# A nanobody against a Brassicaceae GST C-terminal domain-containing protein

The surface covered by the nanobody was a largely helical, mostly hydrophobic patch, bordered by loops and a few polar side chains. It belonged to a GST C-terminal domain-containing protein from Brassicaceae, and the sequence used may represent only one domain of that protein.

Target sequence: MQWFPALRAAAITKSEDAKAKGMEEVEEGLLRLEEAFVALSKGKPFFGGEDIGLMDICFGSFLVLLKAREKLKGEKLLDESKTPSLCKWADEYLSDDTVKNVVPNVDKIAEFIGELEVKGQS

Starting nanobody (VHH): QVQLQESGGGLVQAGGSLRLSCAASAALDSTYWTGWYRQAPGKERAAAAAAHGDLQVFAADSVKGRFTISRDNAKNTVYLQMNSLKPEDTAVYYCAAHNPDEIPVLYWGQGTQVTVSS

Structure prediction before any mutation:
Amino acid sequence: MQWFPALRAAAITKSEDAKAKGMEEVEEGLLRLEEAFVALSKGKPFFGGEDIGLMDICFGSFLVLLKAREKLKGEKLLDESKTPSLCKWADEYLSDDTVKNVVPNVDKIAEFIGELEVKGQS
Amino acid sequence: QVQLQESGGGLVQAGGSLRLSCAASAALDSTYWTGWYRQAPGKERAAAAAAHGDLQVFAADSVKGRFTISRDNAKNTVYLQMNSLKPEDTAVYYCAAHNPDEIPVLYWGQGTQVTVSS
Repeated sequence: MQWFPALRAAAITKSEDAKAKGMEEVEEGLLRLEEAFVALSKGKPFFGGEDIGLMDICFGSFLVLLKAREKLKGEKLLDESKTPSLCKWADEYLSDDTVKNVVPNVDKIAEFIGELEVKGQS
Repeated sequence: QVQLQESGGGLVQAGGSLRLSCAASAALDSTYWTGWYRQAPGKERAAAAAAHGDLQVFAADSVKGRFTISRDNAKNTVYLQMNSLKPEDTAVYYCAAHNPDEIPVLYWGQGTQVTVSS
């Protein structure tokens, strides 16, 4: 999945055209991840099924960065009308007791991303 | 395609230690997420530990503090160090790898049996 590199690139570029293209790639990647989740989870809460697996841990780390950007920009990147299963997955992952101690604070990550964008503009 | 092969399983007494190895057929660069799953008799396969690159990022509560995942990039090998083993750690252990830059798929090893006697 390429949506995380696209999200990172969009966050630090000064070009509005490059930023807009990067966000389109993020949306496309999330739509494809939605399809994969539906196929792999088979109606269960996680990519790993009933319990968190390696893919949930992997995509969960990217989820924190995506959620931080949503908070920083007031954007809705995980849109229930487009990726409803990923939205449900995100809530299940972030509330899961097994990952709470390893999930970075979204507010602190949003502050860090905001600092990077100020540096990219300078 | 990456092929994974586990080794190092066997019979060990409770309280003992064991190190599992997982040899990869190709380099696992820093983009790869690696992990160890286990399947105890009558149970579903579940993740026990995971890493991104050299950093351990997950351990199941039942093994936390006892199991450590690591890797040697020069040997394309992932390890699971298992300490203070208990009879309930008896399972088939599977190595897994995922590259988030590829399609959403896990590469799996064939599994290695670990049996912990009381």

Every structure and binding outcome described here was computed rather than measured. Numbering runs sequentially along each chain and follows no antibody scheme. Target residues are always labelled as such, and all others belong to the binder.

In the starting model, W33 of CDR1, Y37 of the framework and F58 of CDR2 gathered around target L54 and I57. From CDR3, H98, P100, P104 and L106 extended the interface over target M1, A36, M55, C58 and F62. Each candidate was made from, and compared with, the best design so far, called the reference.

## 1. G35->L and E102->S

G35 in CDR1 grazed target L54, and E102 in CDR3 grazed target M1. The predicted binding call for this pair was a large loss, so the starting design remained the reference. The candidate could not be placed reliably on the target. Leucine may have crowded a space that suited glycine, but the two changes were not separated.

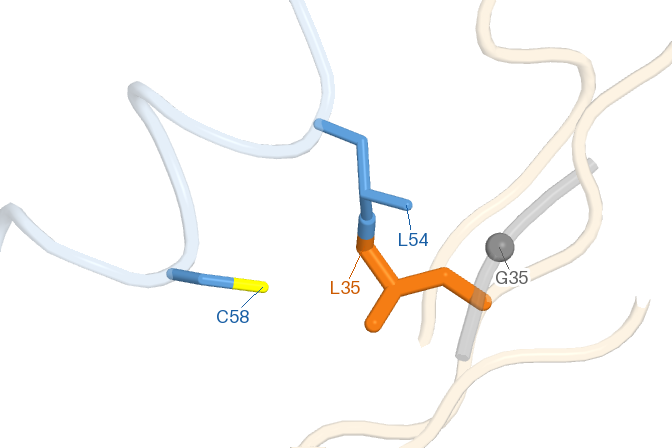
G35->L beside target L54 and C58, with the old side chain in gray, the new one in orange and target residues in blue. In every panel, a dashed line is a polar contact in that particular model; the text goes by what most predictions agree on, which may be fewer bonds.

## 2. G35->Y and L106->F

G35 lay just within reach of target L54, while L106 in CDR3 rested against target L54 and M55. The computed outcome was a strongly destabilized complex, and both changes were dropped. No dependable binding arrangement emerged. Both changes put aromatic rings near the same target leucine, so crowding was a plausible cause.

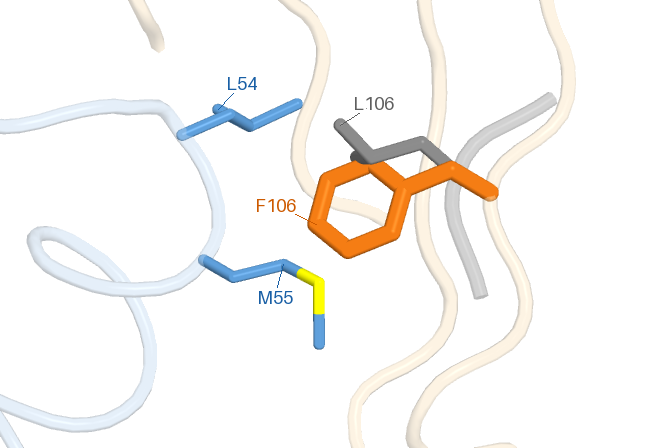
L106->F near target L54 and M55, with the candidate laid onto the earlier design's pose.

## 3. A96->T and D101->S

In CDR3, A96 made marginal contact with target L54, as did D101 with target M1. After these changes, the binder was predicted to bind more loosely, and the reference stood. Threonine and serine kept the same faint contacts, which left the loss unexplained.

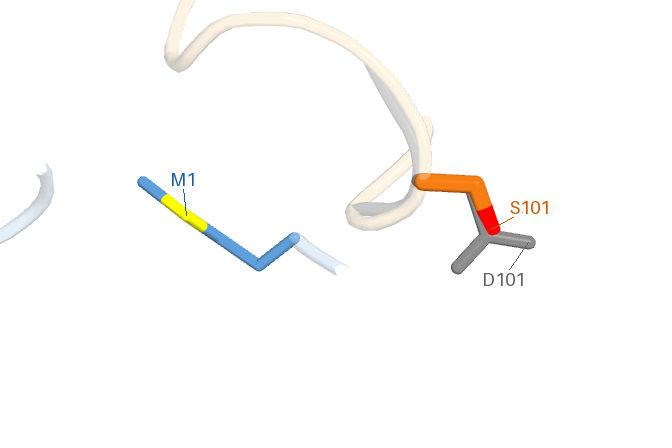
D101->S beside target M1.

## 4. A50->W and V57->I

In CDR2, A50 brushed target L54 and I57, and V57 brushed target I57. The binder with both changes was a far weaker predicted hit than the reference and was set aside. Its position on the target was uncertain. Replacing a methyl group with a bulky indole side chain seemed the likelier problem, although this pair alone could not show that.

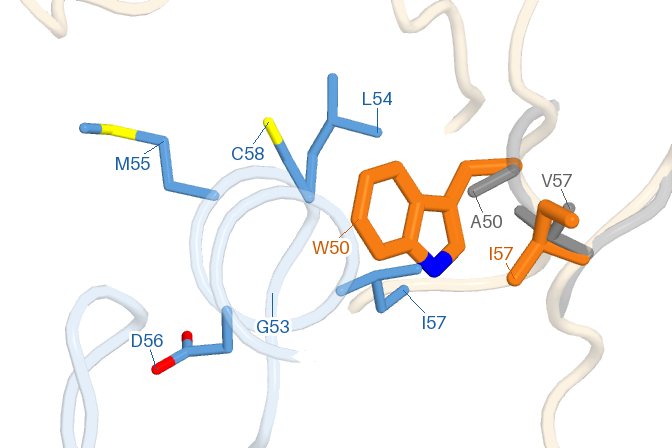
A50->W and V57->I near target L54, I57 and C58, overlaid on the earlier design's pose.

## 5. W33->M and G35->V

W33 lay across target L54, I57, C58 and S61, while G35 only skimmed target L54. The computed call for these changes was a large loss of binding, and neither was kept. The model gave no trustworthy complex. Methionine may have failed to replace the broad face of tryptophan, branched valine may have fitted poorly, or both.

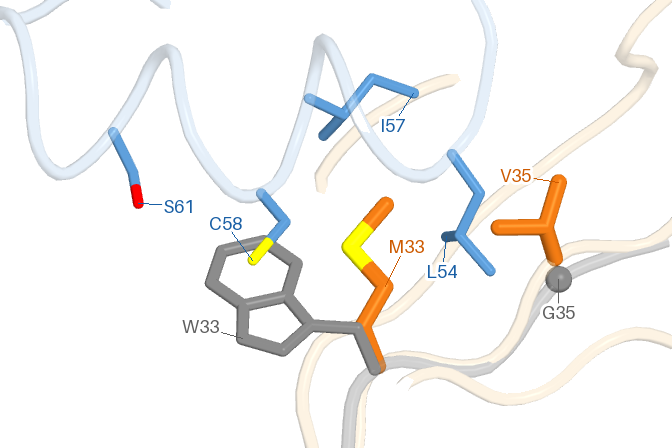
W33->M and G35->V with target L54, I57, C58 and S61, overlaid on the earlier design's pose.

## 6. V57->N

V57 sat at the fringe of the interface, in slight contact with target I57. The change left the predicted stability of the complex about the same and was not adopted. Asparagine stayed equally peripheral, which probably explained why a polar group was tolerated. Elsewhere, a hydrogen bond appeared between the backbones of D101 and target M1, without evident benefit.

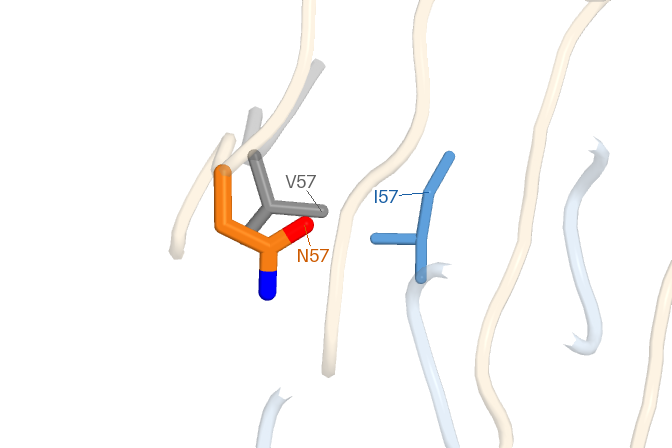
V57->N beside target I57.

## 7. F58->W and V105->E

F58 in CDR2 leaned on target I57, and V105 in CDR3 scarcely reached target M55. After these changes, the binder was expected to bind tighter, and it became the new reference with both carried forward.

W58 kept the contact with target I57, reached target I52 and T98, and formed a hydrogen bond to that threonine. E105 remained marginal, while P104 gained contact with target F59. The indole, which offers more surface than a phenyl ring and carries an NH donor, was the likelier source of the gain, though this candidate did not isolate it.

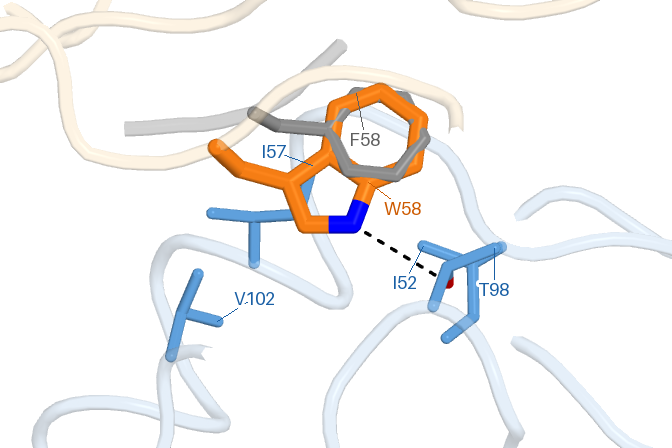
F58->W among target I52, I57, T98 and V102.

## 8. A50->P

In the new reference, A50 sat against target I57. The binder with proline here was a much weaker hit in the prediction and was discarded. P50 touched both target L54 and I57, while P104 lost target F59. Proline restricts the backbone and removes an amide hydrogen, so strain in the strand leading into CDR2 may have outweighed the added contact.

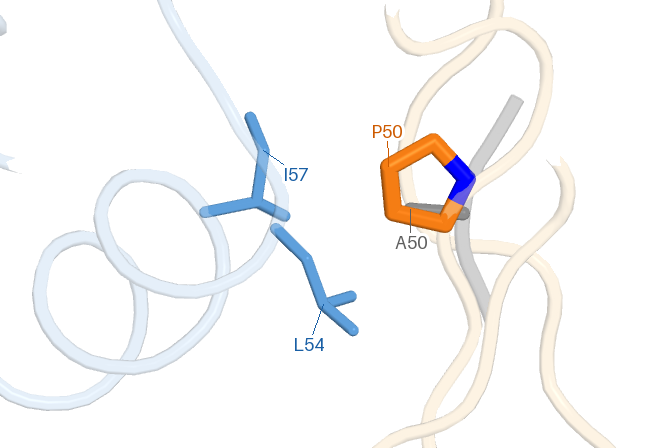
A50->P beside target L54 and I57.

## 9. D101->T and L106->F

D101 formed a hydrogen bond to target Q2 in the reference, and L106 nestled against target L54 and M55. The modelled binding call was a large loss, leaving the reference in place. No reliable complex was available to inspect. L106->F had again appeared in a badly affected candidate, suggesting a poor fit for the ring, but each time it had a companion change.

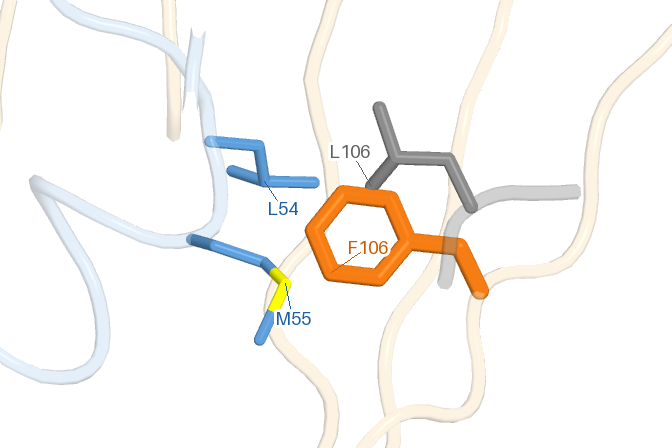
L106->F beside target L54 and M55.

## 10. A97->V

A97, at the base of CDR3, had only a glancing contact with target L54. The predicted outcome was an essentially unchanged complex, and alanine was retained. Valine hardly engaged the target either, although P104 picked up target M55. This side chain probably contributed little to the binding surface.

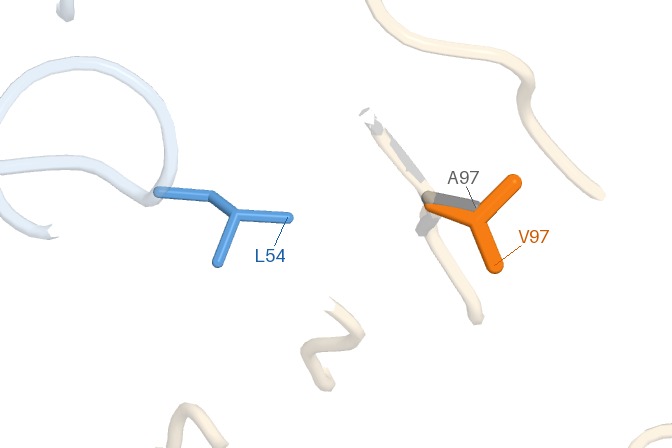
A97->V near target L54.

## 11. G35->T and P104->R

G35 bordered target L54, and P104 in CDR3 lay against target A36 and F59. After the two changes, the binder was predicted to hold more loosely, and neither went forward.

T35 made fuller contact with target L54, and R104 kept target A36 but lost target F59. H98 also reached target L54, and D101 formed a hydrogen bond to the backbone of target M1. A charge on a hydrophobic patch or added bulk at position 35 could have outweighed those new contacts.

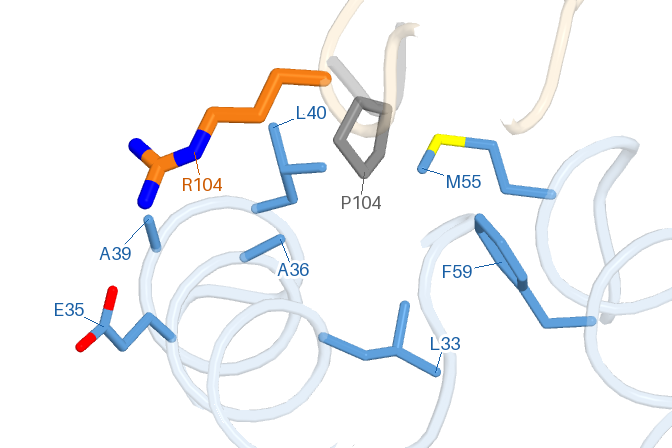
P104->R with surrounding target residues including A36, L40 and F59.

## 12. W58->Y

W58 contacted target I52, I57 and T98, with a hydrogen bond to the threonine. The binder with tyrosine was a weaker predicted hit than the reference, so tryptophan stayed. Y58 held only target I57, and A50 lost its contact with that residue. The phenol apparently could not reproduce the reach or hydrogen-bond geometry of the indole.

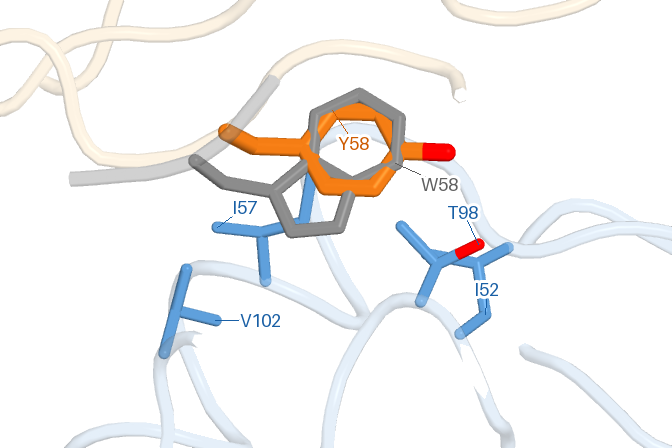
W58->Y among target I52, I57, T98 and V102.

## 13. G35->Y

G35, in faint contact with target L54, was this time changed alone. The predicted binding call was a large loss, and glycine was kept. The candidate found no convincing placement on the target. Tyrosine here was therefore enough to cause the loss. Together with the leucine, valine and threonine candidates, this suggested that glycine was valuable for the room it left for target L54.

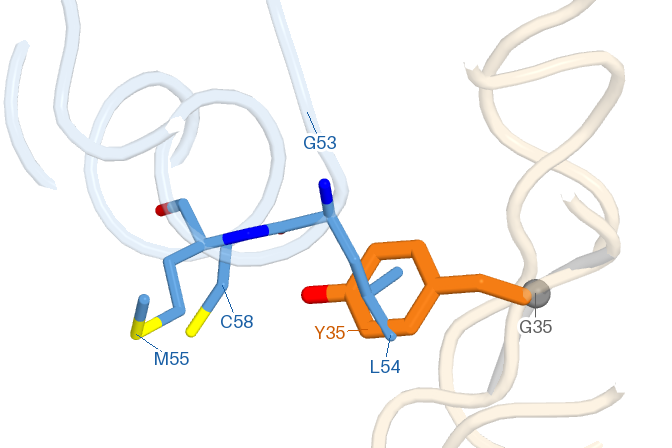
G35->Y near target G53, L54, M55 and C58, overlaid on the earlier design's pose.

## 14. W58->F

This change restored the starting residue while keeping E105, replacing the indole that spanned target I52, I57 and T98. The computed outcome was a destabilized complex, and the reference held.

F58 touched only target I57, the hydrogen bond to target T98 disappeared, and A50 lost target I57. A new salt bridge between binder E44 and target K44 did not make up the difference. The reversal supported tryptophan as the useful change in candidate 7.

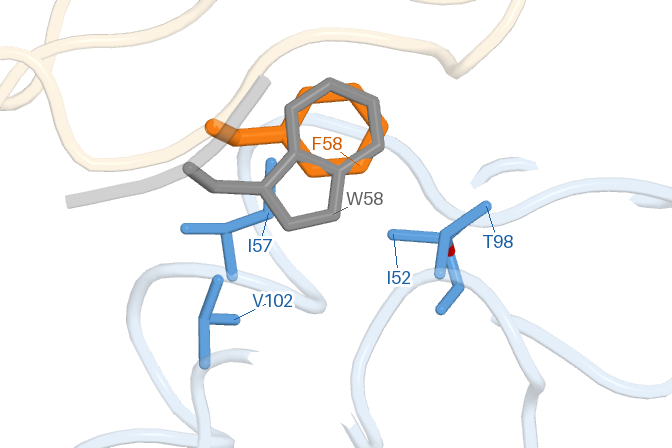
W58->F among target I52, I57, T98 and V102.

## 15. V57->I

Binder V57 made only light contact with target I57. After the change, the binder was expected to bind much as before, and valine was retained. The longer side chain did settle against target I57, but extra contact at this edge seemed to be worth little. Its tolerance here also pointed to A50->W as the main problem in candidate 4.

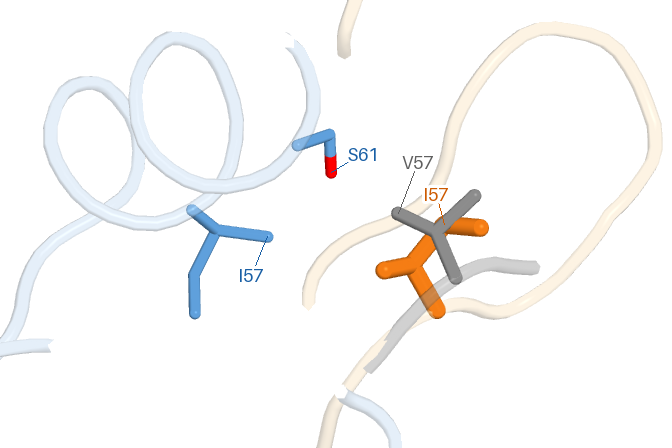
Binder V57->I beside target I57 and S61.

## 16. P104->Y

P104 rested on target A36 and F59. The binder with tyrosine here was a stronger predicted hit and became the reference, adding Y104 to W58 and E105.

Y104 kept target A36 and reached target L40 in place of target F59. Elsewhere, H98 gained target L54 and F59, and P100 gained target M1. The ring probably covered more of the hydrophobic helix face, and removing proline may also have let CDR3 settle more closely.

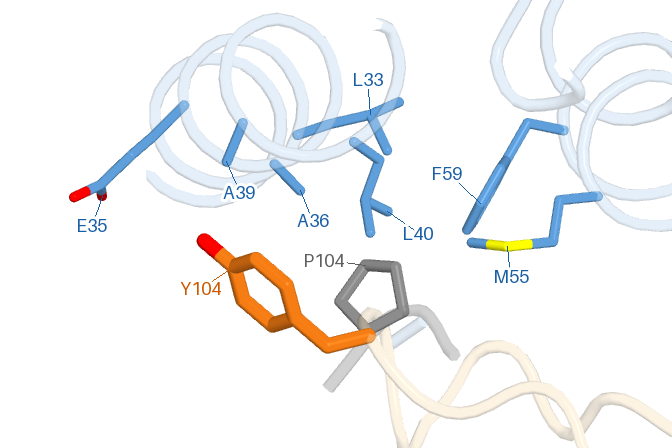
P104->Y with surrounding target residues including A36, L40 and F59.

## 17. P100->G and Y104->F

P100 fitted against target M1, C58 and F62, and Y104 against target A36 and L40. The computed binding call for the pair was a loss, and both changes were rejected.

F104 preserved the contacts of tyrosine, whereas G100 merely grazed target M1, C58 and F59. I103 shifted from target F59 to target M1, L106 lost target L54, and D101 now bonded to the backbone of target M1 through its own backbone. Losing the surface and rigidity of proline seemed the likelier cause, though a role for the tyrosine hydroxyl was not excluded.

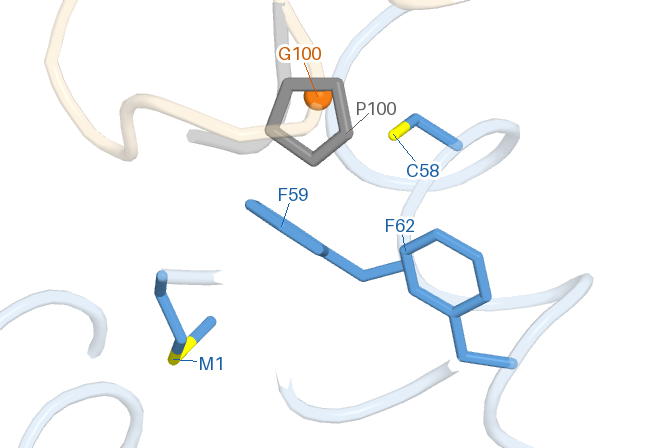
P100->G beside target M1, C58, F59 and F62.

## 18. L106->P

L106 covered target L54 and M55. The modelled outcome was a severely destabilized complex, so leucine stayed.

P106 retained only target M55. Along the loop, P100 lost target F62, Y104 lost target A36, and D101 lost its hydrogen bond to the backbone of target M1. New contacts from I103 to target R32 and from E105 to target L40 did not compensate. Such widespread effects suggested that proline had reshaped CDR3.

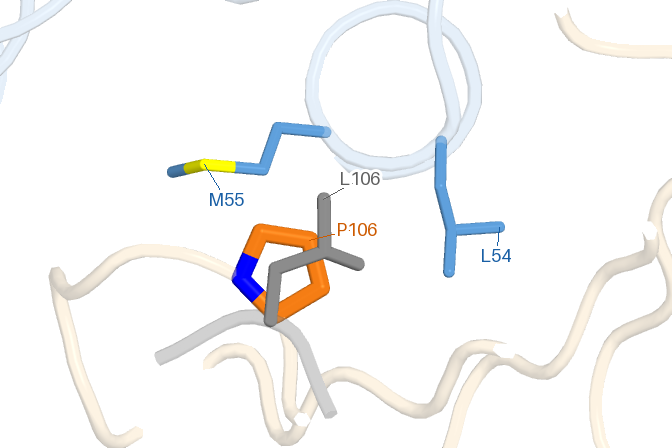
L106->P beside target L54 and M55.

## 19. W58->Y and H98->F

W58 engaged target I52, I57 and T98, while binder H98 sat among target L54, M55, C58 and F59. After these changes, the binder was predicted to bind more loosely, and the reference was kept.

Y58 touched target I57 and T98 but lost target I52 and the hydrogen bond. F98 kept the same partners as histidine. Around it, P100 traded target F62 for target F59, Y104 gained target L33 and F59, and I103 lost target L33 and A36. Since W58->Y had already been unfavorable alone, it may have accounted for the loss, leaving the effect of H98->F unresolved.

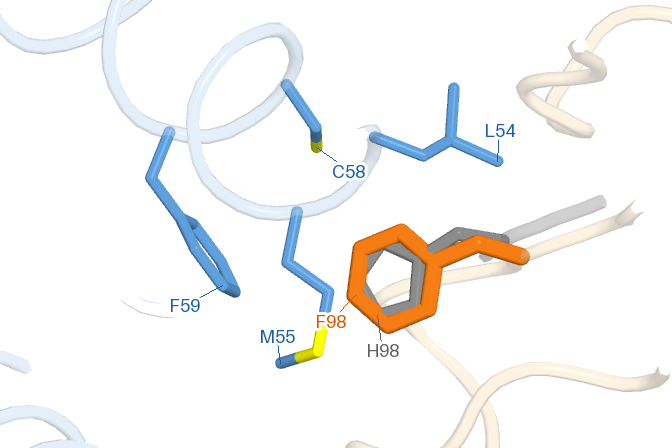
H98->F among target L54, M55, C58 and F59.

## The final design

The best design overall was candidate 16, carrying F58->W, P104->Y and V105->E. It was predicted to bind far better than the starting nanobody, and its interface was modelled with confidence.

Final sequence: QVQLQESGGGLVQAGGSLRLSCAASAALDSTYWTGWYRQAPGKERAAAAAAHGDLQVWAADSVKGRFTISRDNAKNTVYLQMNSLKPEDTAVYYCAAHNPDEIYELYWGQGTQVTVSS

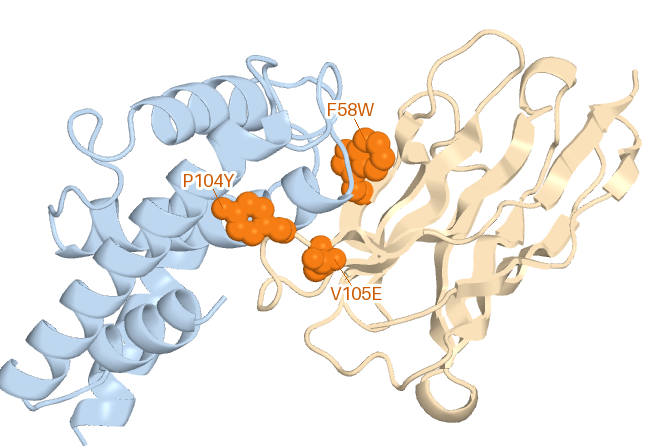
The whole final complex, with the target in pale blue, the binder in pale orange and the side chains that differ from the start as orange spheres.

## What this target wanted from a binder

The predictions favored a close hydrophobic fit around target L54, M55, I57 and C58. W33, Y37, H98 and L106 supplied that core, with Y37 also forming a hydrogen bond to the backbone of target L54. P100 covered target M1, C58 and F62, D101 bonded to the backbone of target M1, and I103 lay on target L33, A36 and F59. Of these positions, only 106 was changed alone, so the case for the others rested largely on their modelled contacts.

On either side of the core, the predictions favored large aromatic side chains. Tryptophan at position 58 reached target I52 and hydrogen-bonded to target T98, which neither phenylalanine nor tyrosine achieved. Tyrosine at position 104 extended the interface to target L40.

Close to target L54 and I57, they favored small residues, with glycine at position 35 and alanine at position 50. They argued against bulk at those sites and against proline at position 50 or 106. Less certainly, because the changes came in pairs, they disfavored M33, G100, R104 and F106. The substitutions tried alone at positions 57 and 97 made little difference, and E105 was carried along with no demonstrated benefit of its own.